# Tuning a minibinder against a YaaR family protein

The target was a YaaR family protein from Bacillota: MKIREVGSGHSGAIPAKGPDEKGDKPRVDTGAFRDNLVKANYERHEERIAALMQEIEKQGERLTQSLNLKDLQAFKRSVRDFMDEAVEGMLKYSKDSVLDRRGRHRIYVIVKKINRNLEELTEKMRSDQRDRLDILKKVDSIKGLLVDLYT

The starting minibinder was: NSEEAFNVPGMSPEDKRELEELVREMERIFREIKNGDLGEEEAEELADRIFDLIEDFLDDMKKRVSSSIVEKLAKMLIKFVVQNL

Structure prediction before any mutation:
């Protein structure tokens, strides 16, 4: 397992480092070549997930500070982008590229909860009594569910 | 429009029609999930049908079009599911 990053330069992001080096032996076995391509594609997926989580953190903080509808829509888009990537990855990189019953159940339960919480967040933002703490708590709940979806 | 999103060589008009039919069926099922007084188990069973429909469609498309087209179709269909659950 590769060395963990020191957190100071990578706050909010998951480093997407590949432990393998491709340039040393490109050649004899098409199976090894294809294995390296699959690994590179998965590493790019992990990089996209990390970038999307960092965007969600940024947009969540912005929304909680501003309490405005423009930032609400940006936050909701960042959450949907993350869900799209995560669920696509579960299909694409699962064994035999097939979602089993457990994977389908996980998607159904967690994605449904996230969408419900996004709807509730929207209602809280439209309320005359919108409250920064309520918004912060809902944003934090959504972030927790996104972690649960991906891990 | 799904036709513009998938304007990639290798999809016949029949394949595009099949995709449109799939999307319409998925919409119907999601409406039933959202509008029905279903228990959670029943709603999940209907969502499971959606995954079956997608898997069957993609398996059929794998026989007729390139893997890049299949990947684009999978992305579109997954996005639809995510947005409608």
């Amino acid at each position: 397992m590769k060395i963990r990053e020191v957190g100071s330069g990578h706050s909010g992001a998951i480093p997407a480092k590949g432990p393998d080096e491709k340039g040393d032996k490109p050649r004899v076995d098409t199976g090894a070549f294809r294995d390296n391509l699959v690994k590179a594609n998965y590493e790019r997926h992990e990089e996209r997930i990390a970038a999307l989580m960092q965007e969600i953190e940024k947009q969540g903080e912005r929304l909680t500070q501003s309490l405005n509808l423009k930032d609400l829509q940006a936050f909701k888009r960042s959450v949907r982008d993350f869900m799209d990537e995560a669920v696509e990855g579960m299909l694409k990189y699962s064994k035999d590229s097939v979602l089993d019953r457990r994977g389908r159940h996980r998607i159904y339960v967690i994605v449904k909860k996230i969408n419900r919480n996004l709807e509730e967040l929207t209602e809280k933002m439209r309320s005359d009594q919108r409250d920064r703490l309520d918004i912060l708590k809902k944003v934090d709940s959504i972030k927790g569910l996104l972690v649960d979806l991906y891990t | 429009n799904s036709e513009e999103a998938f304007n990639v060589p290798g999809m016949s008009p029949e394949d595009k029609r099949e995709l449109e039919e799939l999307v319409r069926e998925m919409e119907r099922i999601f409406r039933e999930i959202k509008n029905g007084d279903l228990g959670e188990e029943e709603a999940e069973e209907l969502a499971d049908r959606i995954f079956d429909l997608i898997e069957d469609f993609l398996d059929d498309m794998k026989k007729r079009v390139s893997s890049s087209i299949v990947e684009k179709l999978a992305k579109m269909l997954i996005k639809f599911v995510v947005q409608n659950l």

All structures and effects described here are computational predictions, and none has been measured in the laboratory.

## 1. E40Q/F51L/D52V/E71N

Predicted affinity decreased with E40Q/F51L/D52V/E71N, so the starting sequence remained the working design. On binder helix 2, F51 had rested against target L99, R104 and I107, and the smaller leucine no longer reached L99. V52 could not keep the salt bridge to target R104, and Q40 lost a faint contact with target Y108. On helix 3, N71 replaced a salt bridge to target K92 with a hydrogen bond. Any of these losses could have contributed.

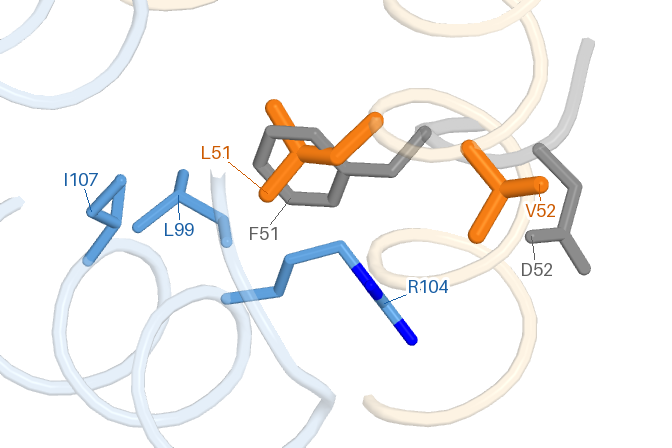
F51L and D52V with target L99, R104 and I107, with old side chains in gray, new ones in orange and target residues in blue. These views use one predicted model apiece and draw its polar contacts as dashes; some don't hold up in repeat predictions, and the text doesn't count them.

## 2. E40V/A47L/F51Y/L85F

The E40V/A47L/F51Y/L85F mutant was predicted to bind far worse. The binder shifted, taking position 51 away from target L99, R104 and I107 and over to H105 and Y108. L47 reached target K112, while V40 only grazed target R116. At the binder's tail, F85 kept target V111 but exchanged I107 and Y108 for N115. The larger side chains together may not have fitted the original arrangement.

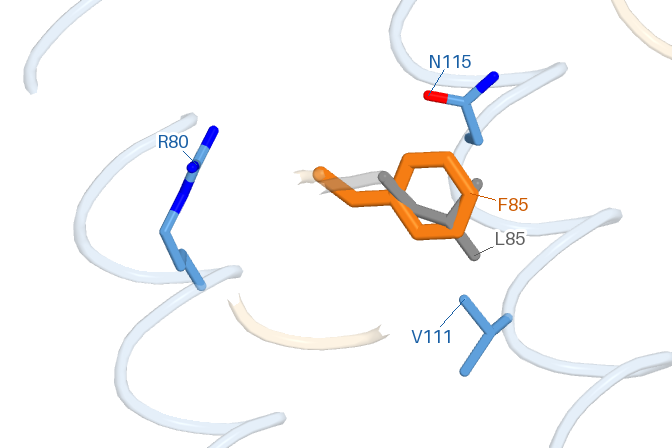
L85F with target R80, V111 and N115, with the old binder laid onto the new pose.

## 3. E40Q/E44K

E40Q/E44K lowered predicted affinity. On helix 2, K44 still lay against target H105 and Y108 but lacked the glutamate's hydrogen bond to H105. The binder moved, leaving Q40 brushing target V109. Making this end of the helix more positive may have been unfavorable beside an arginine-rich stretch of the target, at least in this background.

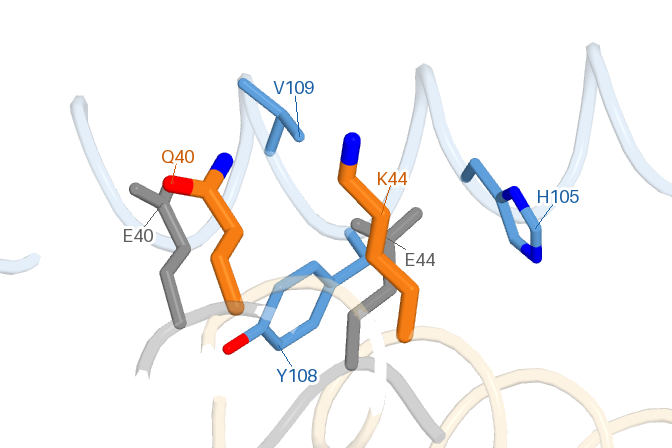
E44K and E40Q near target H105, Y108 and V109.

## 4. F51Y/E71W

F51Y/E71W was predicted to impair binding. Y51 retained target L99 and R104 but lost I107, and binder D48 lost its backbone hydrogen bond with R104. W71 spread across target L91, K92 and Y93 at the cost of the salt bridge to K92. Tyrosine's hydroxyl may suit the largely nonpolar site poorly, although the substitutions were not tested separately.

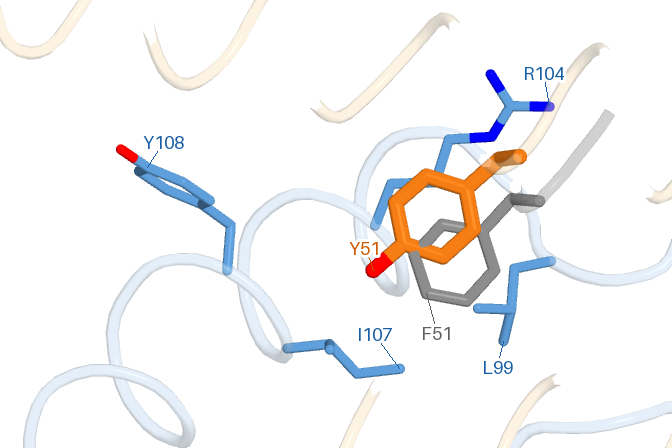
F51Y among target L99, R104, I107 and Y108.

## 5. A47V/K79R

Predicted affinity increased with A47V/K79R, and both substitutions entered the working design. On helix 2, valine offered more nonpolar surface than alanine to the ring of target Y108. On helix 3, K79 had simply touched target D84, whereas R79 also formed a salt bridge with it. Binder E55 gained contact with target L91. Fuller packing, charge pairing or both could explain the gain.

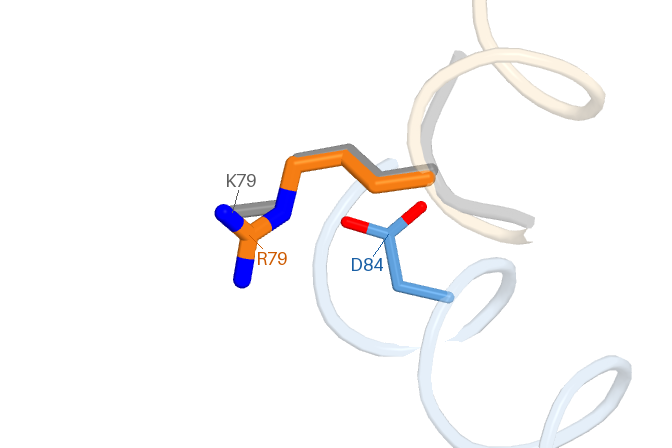
K79R beside target D84.

## 6. L58M/K75R

Compared with the new working design, L58M/K75R had lower predicted affinity. Binder L58 had lightly touched target L91, while methionine found no lasting partner. R75 added a salt bridge to target E88, but binder I78 lost contact with that residue, and binder E55 lost both target L91 and a hydrogen bond to the L99 backbone. These losses apparently outweighed the new charge pair.

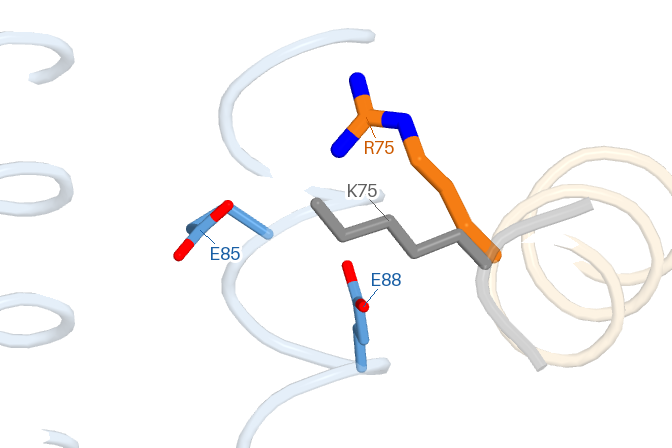
K75R with target E85 and E88.

## 7. K75R/L85Y

The K75R/L85Y mutant was predicted to bind worse. R75 touched target E88 as lysine had, while the terminal Y85 kept target Y108 and V111 but left I107. The binder also moved, losing the hydrogen bond from its E44 to target H105 and the salt bridge from its D48 to target R101. A bulkier, more polar tail may have encouraged that movement.

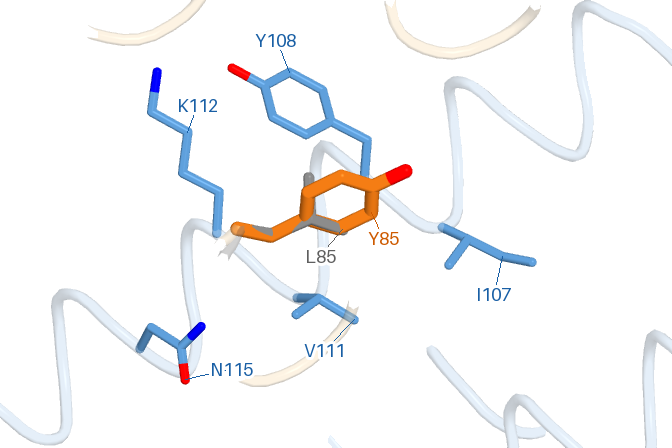
L85Y with target I107, Y108, V111, K112 and N115.

## 8. E44N/F51W

With E44N/F51W, predicted affinity decreased sharply. Binder E44 had hydrogen-bonded to target H105, and F51 had nestled among target L99, R104 and I107. The mutant could not be placed reliably on the target, so its contacts are unknown. Tryptophan may have been too large for the site, but a role for N44 cannot be excluded.

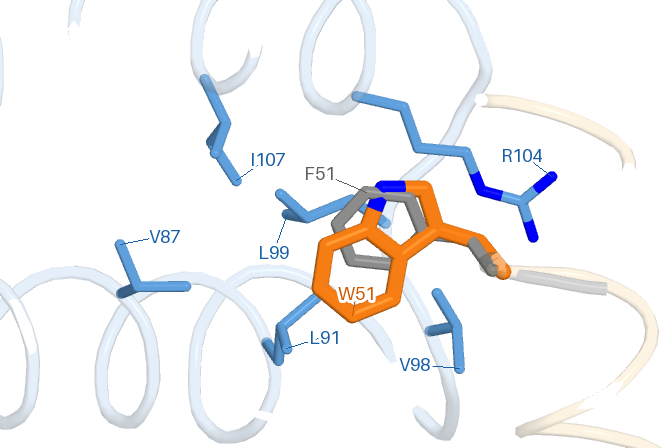
F51W with target V87, L91, V98, L99, R104 and I107.

## 9. A74R/L85F

A74R/L85F was predicted to improve binding, and the pair was carried forward. On helix 3, arginine reached target K92 from a position where alanine had made no lasting contact. F85 lay against target Y108 and V111, suitable partners for a nonpolar ring, though it gave up I107. Binder I33 and V47 gained target Y108 and R104, respectively, while F51 lost target L99 and I107. L85F had also appeared in mutant 2, so the accompanying substitutions evidently mattered.

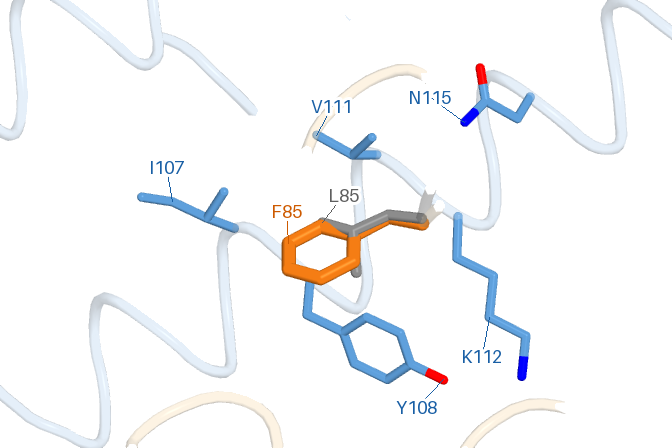
L85F with target I107, Y108, V111, K112 and N115.

## 10. E40S/F85Y

Predicted affinity was lower for E40S/F85Y. Binder position 40 skimmed target H105 before and after, and Y85 met target Y108 and V111 just as phenylalanine had. The contacts do not explain the decrease, although it echoed mutant 7, which also placed a tyrosine at the tail.

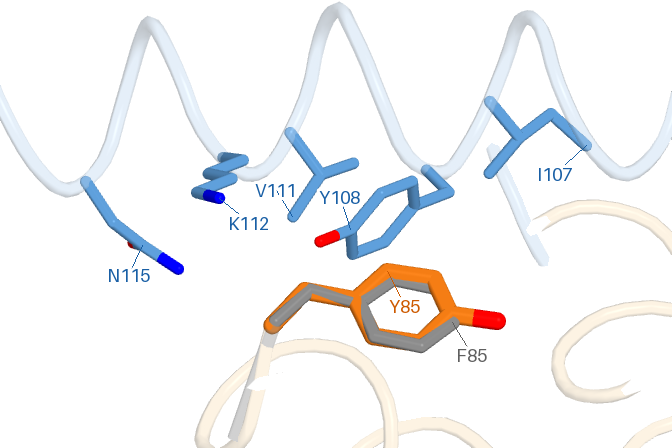
F85Y with target I107, Y108, V111, K112 and N115.

## 11. F51H/R79K

F51H/R79K was predicted to bind much worse. H51 kept target R104 but lost L91, and K79 touched target D84 without a salt bridge. The binder settled differently, separating its I33 from target Y108 and its V47 from target R104. Histidine is smaller and more polar than phenylalanine and may have made a poor hydrophobic anchor, though its effect was not isolated.

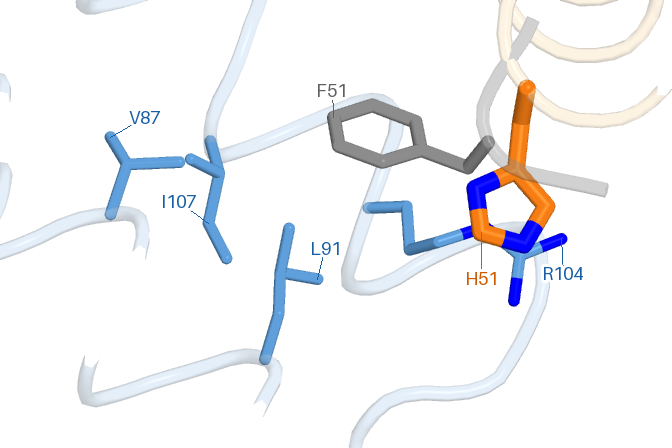
F51H among target V87, L91, R104 and I107.

## 12. A43I/E45R/I78A/V81I

A43I/E45R/I78A/V81I had higher predicted affinity and became the working design. On helix 2, I43 made a new contact with target Y108, and R45 lay along target R101, which glutamate had only grazed. On helix 3, the small A78 kept target V87 and E88 while releasing D84 and L91, and I81 newly reached V87.

Binder F51 also regained target I107, and binder I54 met target L91. Trimming position 78 while enlarging 43 and 81 may have seated the helices more snugly, but the credit belongs to the combination.

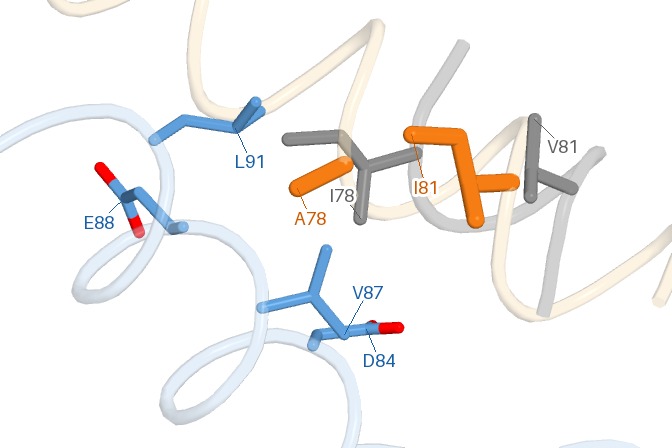
I78A and V81I with target D84, V87, E88 and L91.

## 13. E44D/E55D/A78L/I81V

E44D/E55D/A78L/I81V decreased predicted affinity. The shorter acids still found partners, with D44 hydrogen-bonding to target H105 and D55 pairing with target R104. However, neither L78 nor V81 held on to target V87, and as L78 met target L91, binder I54 lost it. Reversing the small and large side chains on helix 3 plausibly disturbed the hydrophobic fit.

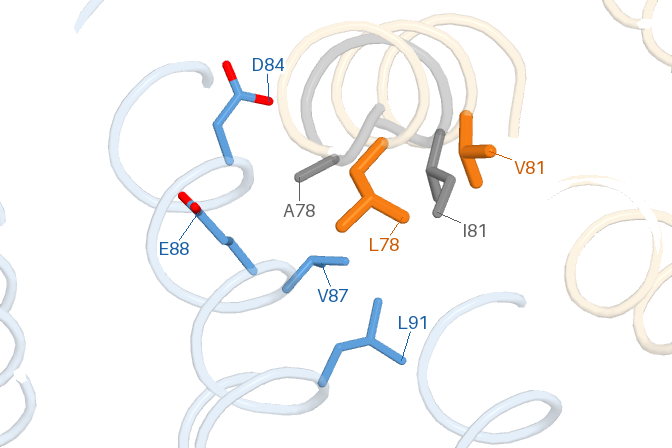
A78L and I81V with target D84, V87, E88 and L91.

## 14. E44K/D48A

Predicted affinity was essentially unchanged by E44K/D48A, and the pair was not adopted. Both binder positions lost contact with target R101. A48 also gave up the salt bridge to target R104 but preserved the backbone hydrogen bond, which needs no acidic side chain. These charges seemed dispensable here, perhaps because binder D52 and E55 remained available to R104.

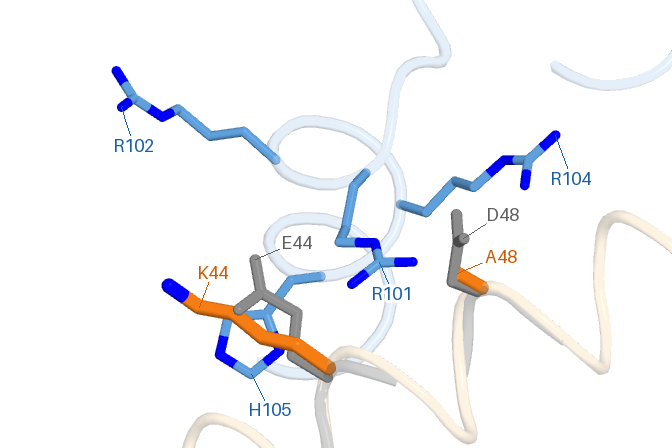
D48A and E44K with target R101, R102, R104 and H105.

## 15. D52S/D59E

The D52S/D59E mutant was predicted to bind about equally well, leaving the working design in place. Serine replaced the salt bridge to target R104 with a hydrogen bond, while binder position 59 stayed clear of the target with either acid. R104 apparently did not need every surrounding negative charge.

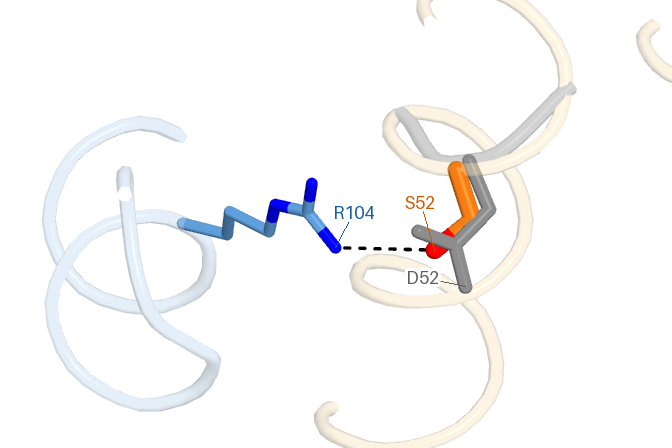
D52S beside target R104.

## 16. E32R/K62E/S67P/R79K

E32R/K62E/S67P/R79K left predicted affinity about level and was set aside. Binder positions 32, 62 and 67 made no persistent contact before or after. This time K79 maintained the salt bridge to target D84, suggesting that either basic residue could serve. That points toward F51H as the likelier cause of the drop in mutant 11, although the backgrounds differed.

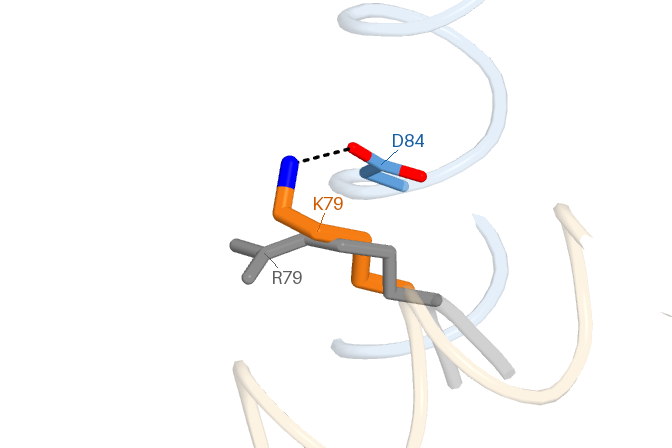
R79K beside target D84.

## 17. D52R/V82T

D52R/V82T had little effect on predicted binding and was not retained. R52 put a positive charge near target R104 in place of a salt bridge. On helix 3, threonine, similar in shape to valine, preserved the contacts with target M83, V87 and N115 and added a hydrogen bond to D84. The changes may have offset each other, or each may have mattered little.

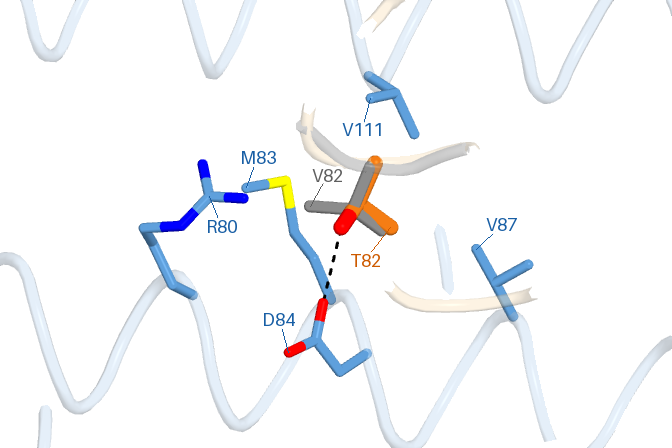
V82T with target R80, M83, D84, V87 and V111.

## 18. R74K/K75R

With R74K/K75R, predicted affinity stayed about the same, and the working design was kept. K74 lost arginine's contacts with target E88 and K92 but hydrogen-bonded to the L91 backbone, while R75 maintained the salt bridge to E88. Binder E55 gained target S94 and S97, and binder E71 lost target K92. Swapping these basic residues seemed to redistribute contacts without a net benefit.

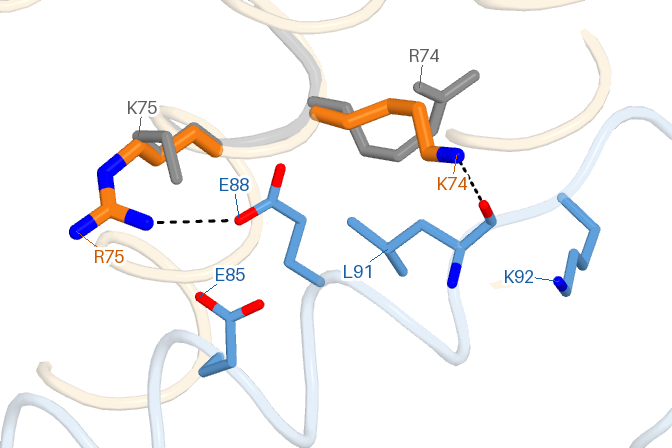
R74K and K75R with target E85, E88, L91 and K92.

## The final design

The best design was mutant 12, which carried A43I/E45R/A47V/A74R/I78A/K79R/V81I/L85F relative to the start. It was predicted to bind far better than the starting binder, with a confidently modelled interface.

Its sequence was: NSEEAFNVPGMSPEDKRELEELVREMERIFREIKNGDLGEEEIERLVDRIFDLIEDFLDDMKKRVSSSIVEKLRKMLARFIVQNF

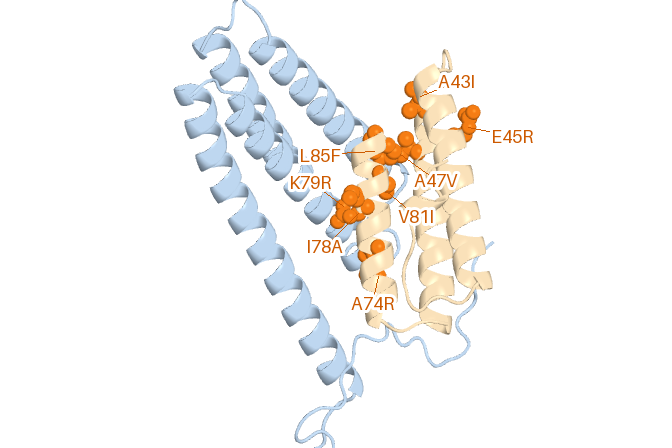
The final complex, with the target in pale blue, the binder in pale orange and side chains that differ from the start as orange spheres.

## What this target wants from a binder

The predictions favored a hydrophobic face built mainly from helices 2 and 3. Binder F51 sat among target L91, L99, R104 and I107. Binder I33, I43, V47 and F85 gathered around target Y108, while a small A78 and the branched I81 and V82 covered target V87.

Around this face, the favored design had basic residues at 75 and 79 for target E88 and D84, a long basic side chain at 74 near target L91, and acids at 48, 52 and 55 for target R104. These polar contacts were more forgiving: in the final background, mutants lacking the acid at either 48 or 52 kept their predicted affinity.

The predictions argued against leucine, tyrosine, tryptophan or histidine at binder position 51, tyrosine at 85, and enlarging 78 while shrinking 81, although each was tried alongside other substitutions. Overall, they favored well-fitted nonpolar side chains, and an extra salt bridge was not enough when neighboring contacts were lost.